# Swaps in a helical minibinder against MgrA

The target is MgrA, an HTH-type transcriptional regulator from Leucobacter.

Target sequence: MPHVGQDTREIELADQLTFQLYAASRAMVSAYRKELQPFNLTYTQYLTMRAVWSGDGRPVSDLCAELELDSGTISPLLTRLEASGYISRERVSDDGRQVRVFCTPLGRDLRAQLMHLPGSVAEASAISEPEIERLCGMLGTLREAVRGV

Starting binder, 92 residues: SEEEAEAQLEEYKDELRKNKSAYKWYKKAASKYKRELRQEIKEVKAAGGGDAKAKVKKLRKFLRNAKGGKAENLAISAKKIKRSIRKVKAAQ

The site on MgrA combines a largely hydrophobic patch (Pro38, Phe39, Tyr86, Leu106, Leu110) with polar residues such as Glu35, Asn40, Arg80, Glu82, Ser84 and Glu90. All structures here, and all gains, losses and ties, are computed rather than measured.

## Glu72 to Tyr

Binder Glu72, on helix 2, has no steady contact with the target. Predicted affinity is about level after the swap. Tyrosine finds no partner either, and the starting design remains the current lead.

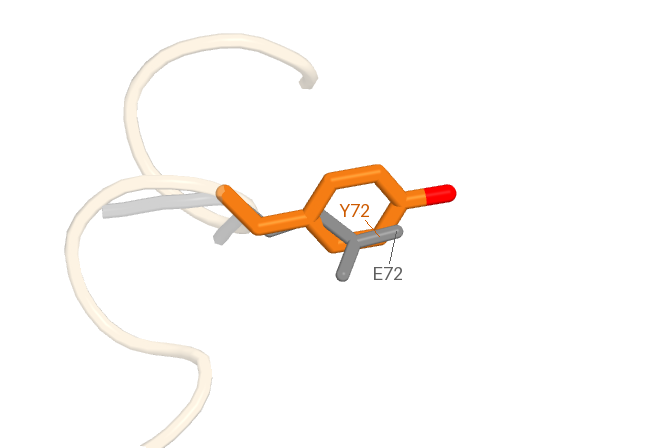
Glu72 to Tyr, with the old side chain gray and the new orange; target residues, blue in close-ups, are too distant to draw. In every panel, a dashed line is a polar contact in that particular model; the text goes by what most predictions agree on, which may be fewer bonds.

## Tyr26 to Met, Phe62 to Asn

Binder Tyr26 (helix 1) rests on target Leu106, and Phe62 (helix 2) on target Ser88. Predicted binding is far weaker. The mutant cannot be placed reliably, perhaps because two aromatic contacts go at once.

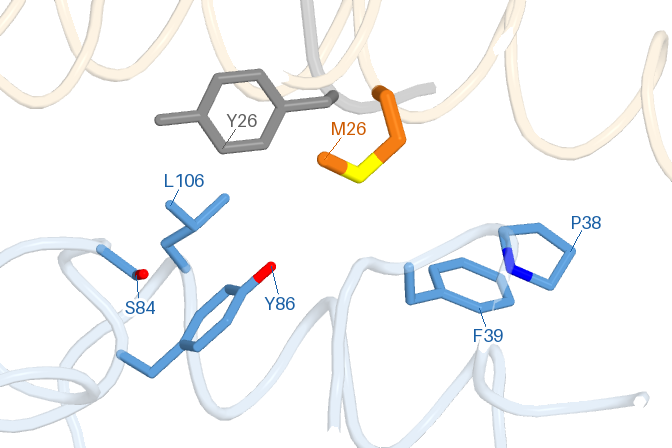
Tyr26 to Met, with target Pro38, Phe39, Ser84, Tyr86 and Leu106.

## Ala30 to Tyr, Phe62 to Asn, Ile76 to Leu

Binder Ala30 (helix 1) grazes target Leu106, Phe62 meets target Ser88, and Ile76 (helix 2) lacks a steady partner. This mutant underperforms in silico. No dependable complex emerges, and the swaps' effects cannot be separated.

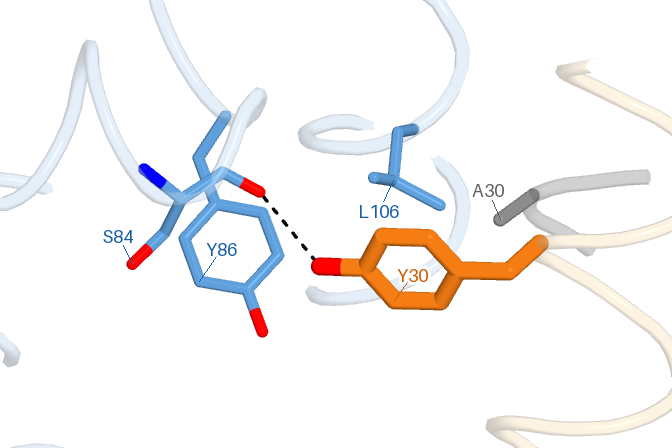
Ala30 to Tyr, with target Ser84, Tyr86 and Leu106.

## Ile76 to Leu

Binder Ile76, without a steady contact, now changes alone. Predicted affinity rises, making this the current lead. Leucine has no steady partner either, and binder Lys18 loses its salt bridge to target Glu35, so contacts do not explain the gain. Leucine's greater helix propensity may contribute.

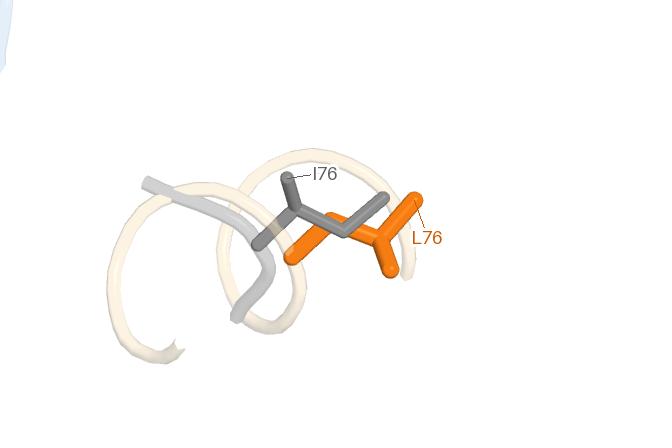
Ile76 to Leu, with no target residue near enough to draw.

## Tyr26 to Met, Ala30 to Tyr, Glu72 to Tyr

Binder Tyr26 now hydrogen-bonds to the target's Ser84 backbone and lies against its Tyr86 and Leu106. Ala30 brushes target Leu106, and Glu72 is unengaged. Predicted affinity falls. Tyr30 takes over the Ser84 bond and Leu106 contact, while Met26 only skims the target. Binder Glu15 and Asn19 lose hydrogen bonds, which may outweigh gains elsewhere.

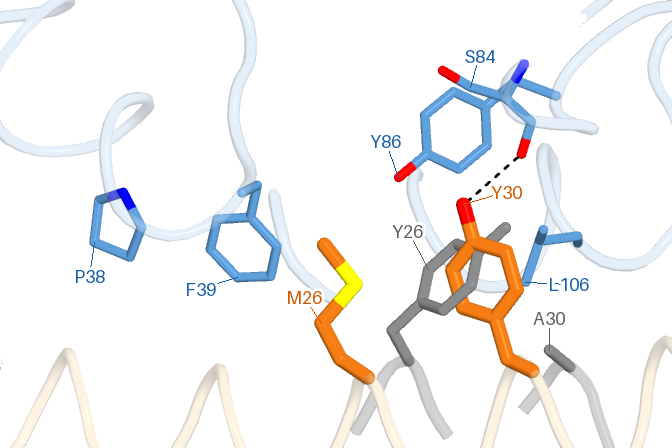
Tyr26 to Met and Ala30 to Tyr, with target Pro38, Phe39, Ser84, Tyr86 and Leu106.

## Phe62 to Asn

Binder Phe62 lies against Ser88 on a target strand. The mutant underperforms badly in silico. No reliable arrangement is found, suggesting that this version of the binder depends on the ring's packing.

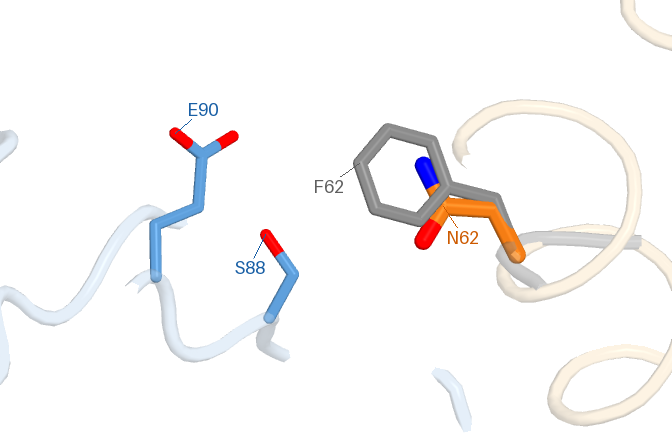
Phe62 to Asn, laid onto the earlier design's pose, with target Ser88 and Glu90.

## Ala30 to Tyr

Binder Ala30 just reaches target Leu106. With tyrosine there, predicted binding is much weaker and the binder's placement uncertain. Since Tyr30 takes Tyr26's contacts when position 26 is methionine, two tyrosines may compete for one space.

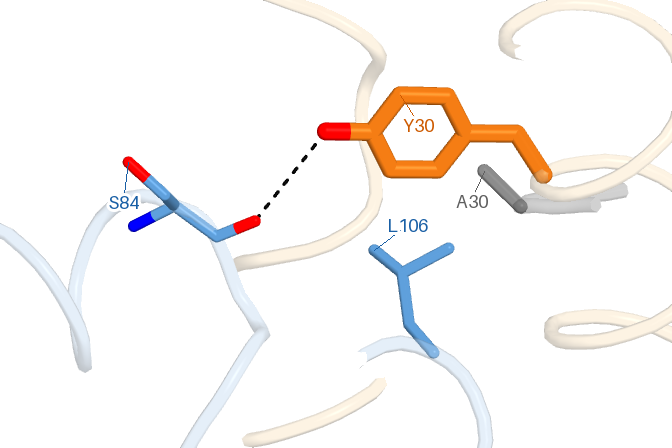
Ala30 to Tyr, with target Ser84 and Leu106.

## Tyr26 to Phe, Lys70 to Ile

Both binder residues hydrogen-bond to the target backbone: Tyr26 at Ser84, and Lys70 (helix 2) at Phe39 and Asn40. Predicted affinity falls steeply, with no trustworthy complex. Neither new side chain can hydrogen-bond, a possible cause, though neither swap is tested alone.

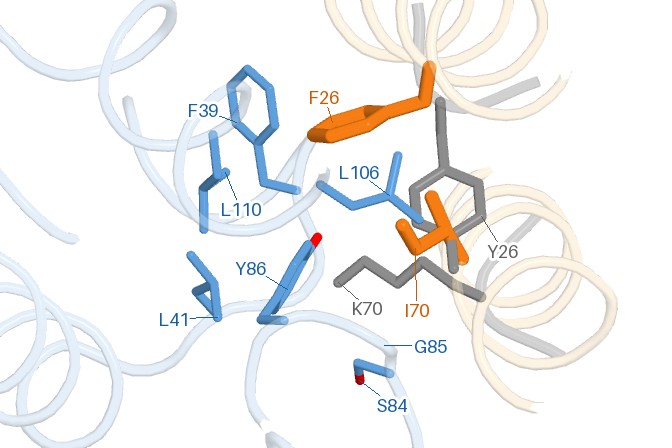
Lys70 to Ile and Tyr26 to Phe, with target residues including Phe39, Ser84, Tyr86 and Leu106.

## Asn19 to Trp, Phe62 to Asn, Lys70 to Val

Binder Asn19 (helix 1) hydrogen-bonds to the target backbone at Pro38, and Lys70 at Phe39 and Asn40. Phe62 covers target Ser88. The mutant outperforms in silico, and all three swaps carry forward.

Trp19 lies against target Gln37 and Pro38, Asn62 hydrogen-bonds to target Ser88, and Val70 meets target Ser84. Binder Lys18 regains its salt bridge. Asn62 is costly alone, so its companions apparently compensate, perhaps through their new packing.

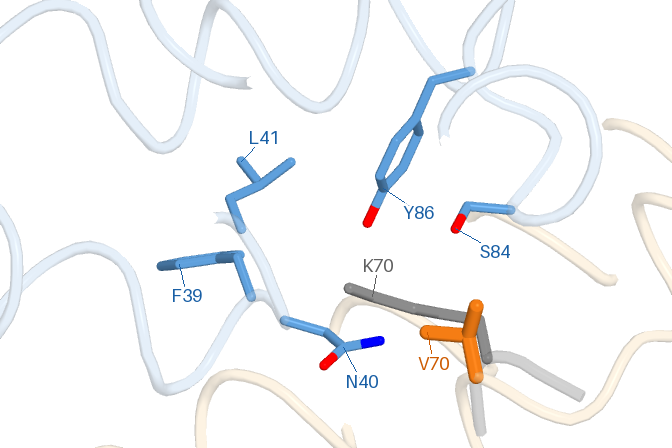
Lys70 to Val, with target Phe39, Asn40, Leu41, Ser84 and Tyr86.

## Trp19 to Leu

Binder Trp19 spans target Gln37 and Pro38. Predicted binding hardly changes, so tryptophan stays. Leucine keeps only the Pro38 contact, suggesting that the large ring is dispensable.

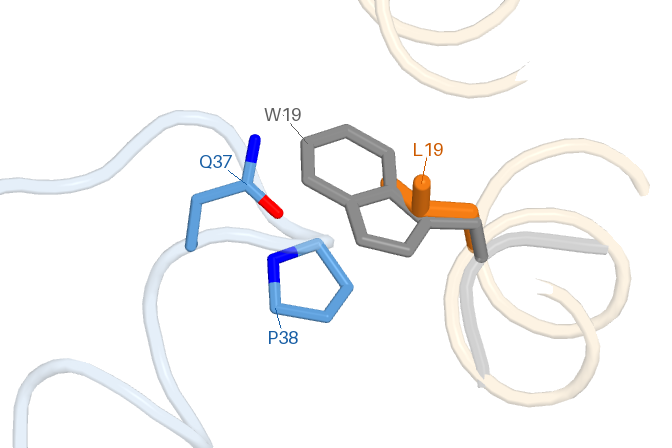
Trp19 to Leu, with target Gln37 and Pro38.

## Lys34 to Ile, Glu72 to Tyr

Neither binder Lys34 (helix 1) nor Glu72 touches the target steadily. Predicted affinity rises sharply, and this mutant becomes the current lead.

Tyr72 settles against target Arg80, and binder Leu76 and Ser77 engage target Asn40. Some contacts lapse, including Tyr26's with target Leu106 and Asn62's with target Ser88. Ile34 has no steady partner, yet Tyr72 alone is neutral in the starting design, so the gain may involve an indirect effect of Ile34 or depend on the intervening swaps.

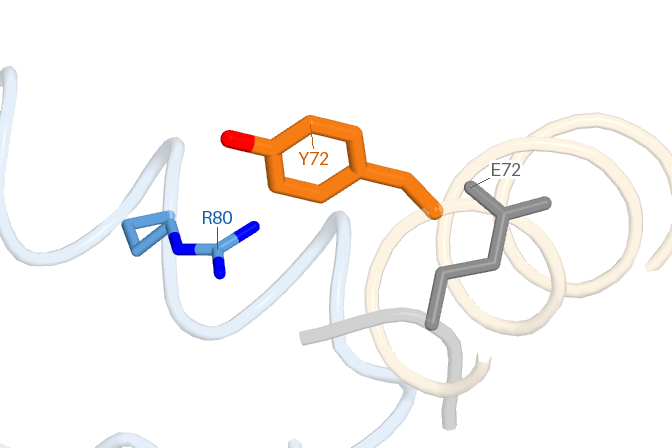
Glu72 to Tyr, with the old binder laid onto the new pose beside target Arg80.

## Trp19 to Asn

Binder Trp19, still on target Gln37 and Pro38, reverts to asparagine. The mutant roughly ties in silico and is not kept. Asn19 makes only glancing contact, but new hydrogen bonds from binder Asn73 and Lys80 to target Asn40 and Gln37, respectively, may compensate.

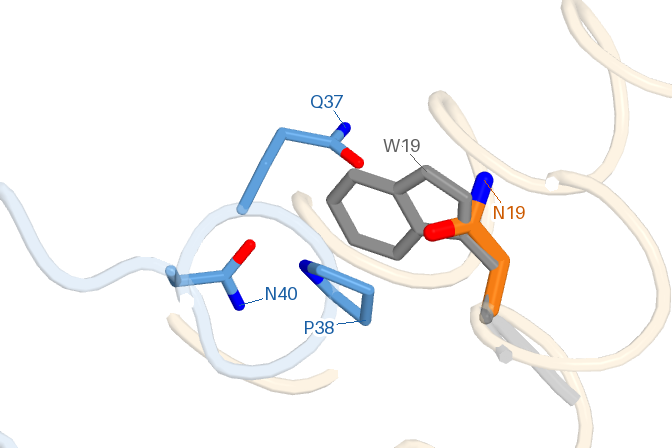
Trp19 to Asn, with target Gln37, Pro38 and Asn40.

## Tyr26 to Met

Binder Tyr26 bonds to the target's Ser84 backbone and leans on its Tyr86. Predicted affinity holds about steady, and the current lead stands. Methionine merely brushes Tyr86; renewed hydrogen bonds from binder Asn62 and Asn65 may offset the loss.

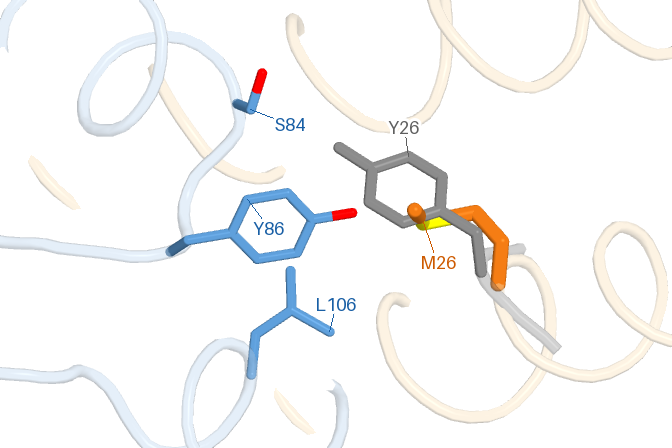
Tyr26 to Met, with target Ser84, Tyr86 and Leu106.

## Tyr26 to Val

The same tyrosine, touching target Ser84 and Tyr86, becomes valine. Predicted binding is weaker. Val26 makes no steady contact, and binder Ser77 loses its bond to target Asn40. Short, branched valine probably lacks the reach of tyrosine or methionine.

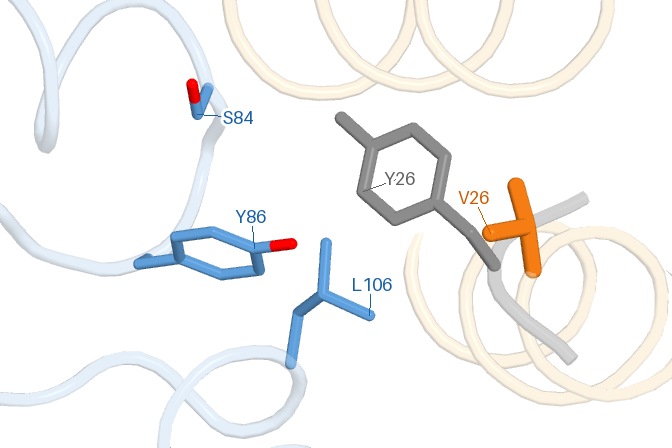
Tyr26 to Val, with target Ser84, Tyr86 and Leu106.

## Tyr72 to Phe

Binder Tyr72 rests on target Arg80. Removing its hydroxyl leaves predicted affinity much the same, and tyrosine stays. Phe72 has no steady partner, so the Arg80 contact seems to contribute little.

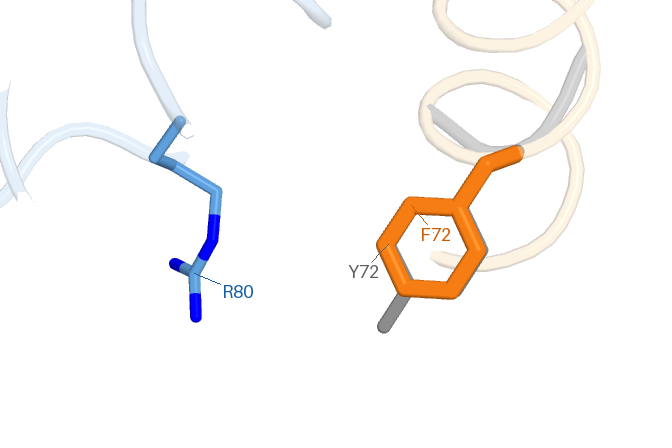
Tyr72 to Phe, with target Arg80.

## Trp25 to Phe, Tyr72 to Lys, Ser77 to Ala

Binder Trp25 (helix 1) nestles among target Phe39, Leu106, Asp109, Leu110 and Gln113. On helix 2, Tyr72 meets target Arg80 and Ser77 bonds to target Asn40. The mutant performs comparably in silico and is not adopted. Lys72 and Ala77 disengage, but Phe25 keeps every partner except Leu106, suggesting that a smaller aromatic ring suffices.

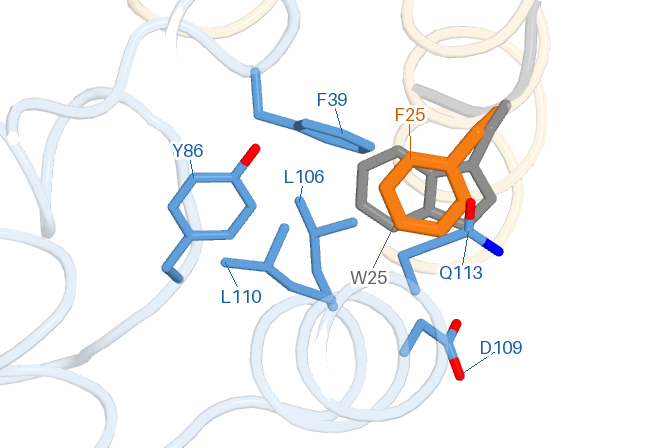
Trp25 to Phe, with target Phe39, Tyr86, Leu106, Asp109, Leu110 and Gln113.

## Ala29 to Asn, Lys61 to Ala, Val70 to Glu

Binder Ala29 (helix 1) grazes target Leu106 and Asp109, and Val70 grazes target Ala83 and Ser84. Lys61 (helix 2) forms a salt bridge with target Glu82 and bonds to the target's Arg89 backbone. Predicted affinity falls heavily, leaving no reliable complex. The lost salt bridge or the polar groups in close quarters could be responsible.

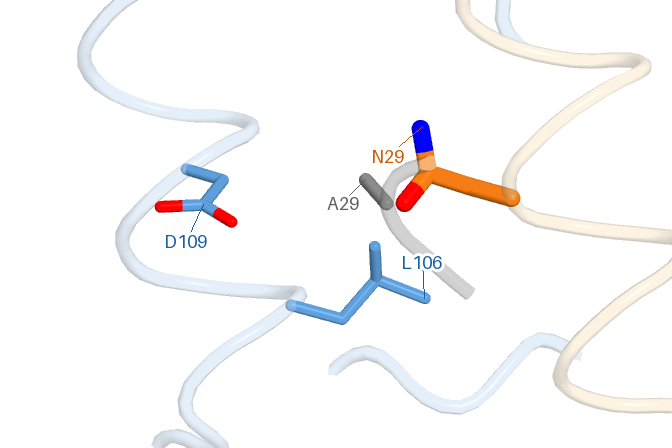
Ala29 to Asn, with target Leu106 and Asp109.

## The final design and what the predictions favor

The best design is the Lys34 to Ile, Glu72 to Tyr mutant, which also carries Ile76 to Leu, Asn19 to Trp, Phe62 to Asn and Lys70 to Val. Its predicted binding is far stronger than the starting design's, and its interface is modelled with confidence.

Final sequence: SEEEAEAQLEEYKDELRKWKSAYKWYKKAASKYIRELRQEIKEVKAAGGGDAKAKVKKLRKNLRNAKGGVAYNLALSAKKIKRSIRKVKAAQ

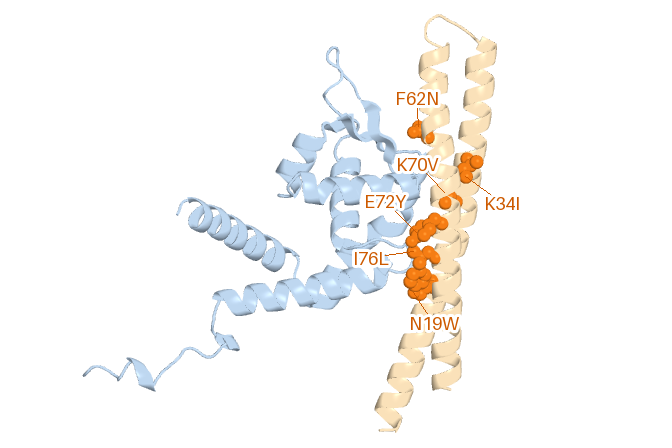
The final complex, with the target pale blue, the binder pale orange and side chains that differ from the start as orange spheres.

On binder helix 1, the predictions favor covering the hydrophobic patch with an aromatic ring at 25 and a long side chain, tyrosine or methionine, at 26. Ala22 sits on target Pro38 and Phe39, and Tyr33 on target Thr104, Pro105 and Leu106, though neither is varied.

Around that patch, the favored model pairs binder lysines 18, 58 and 61 with target Glu35, Glu90 and Glu82, while binder Asn65 and Asn73 add hydrogen bonds. Leucine is preferred to isoleucine at 76, and positions 19 and 72 tolerate varied side chains. Ile34, Asn62 and Val70 are supported only in combination with other swaps.

The predictions argue against valine at 26, tyrosine at 30, and replacing Phe62 with asparagine in isolation. They also disfavor removing the hydrogen bonds of Tyr26 and Lys70 together, or dropping Lys61 while making positions 29 and 70 polar.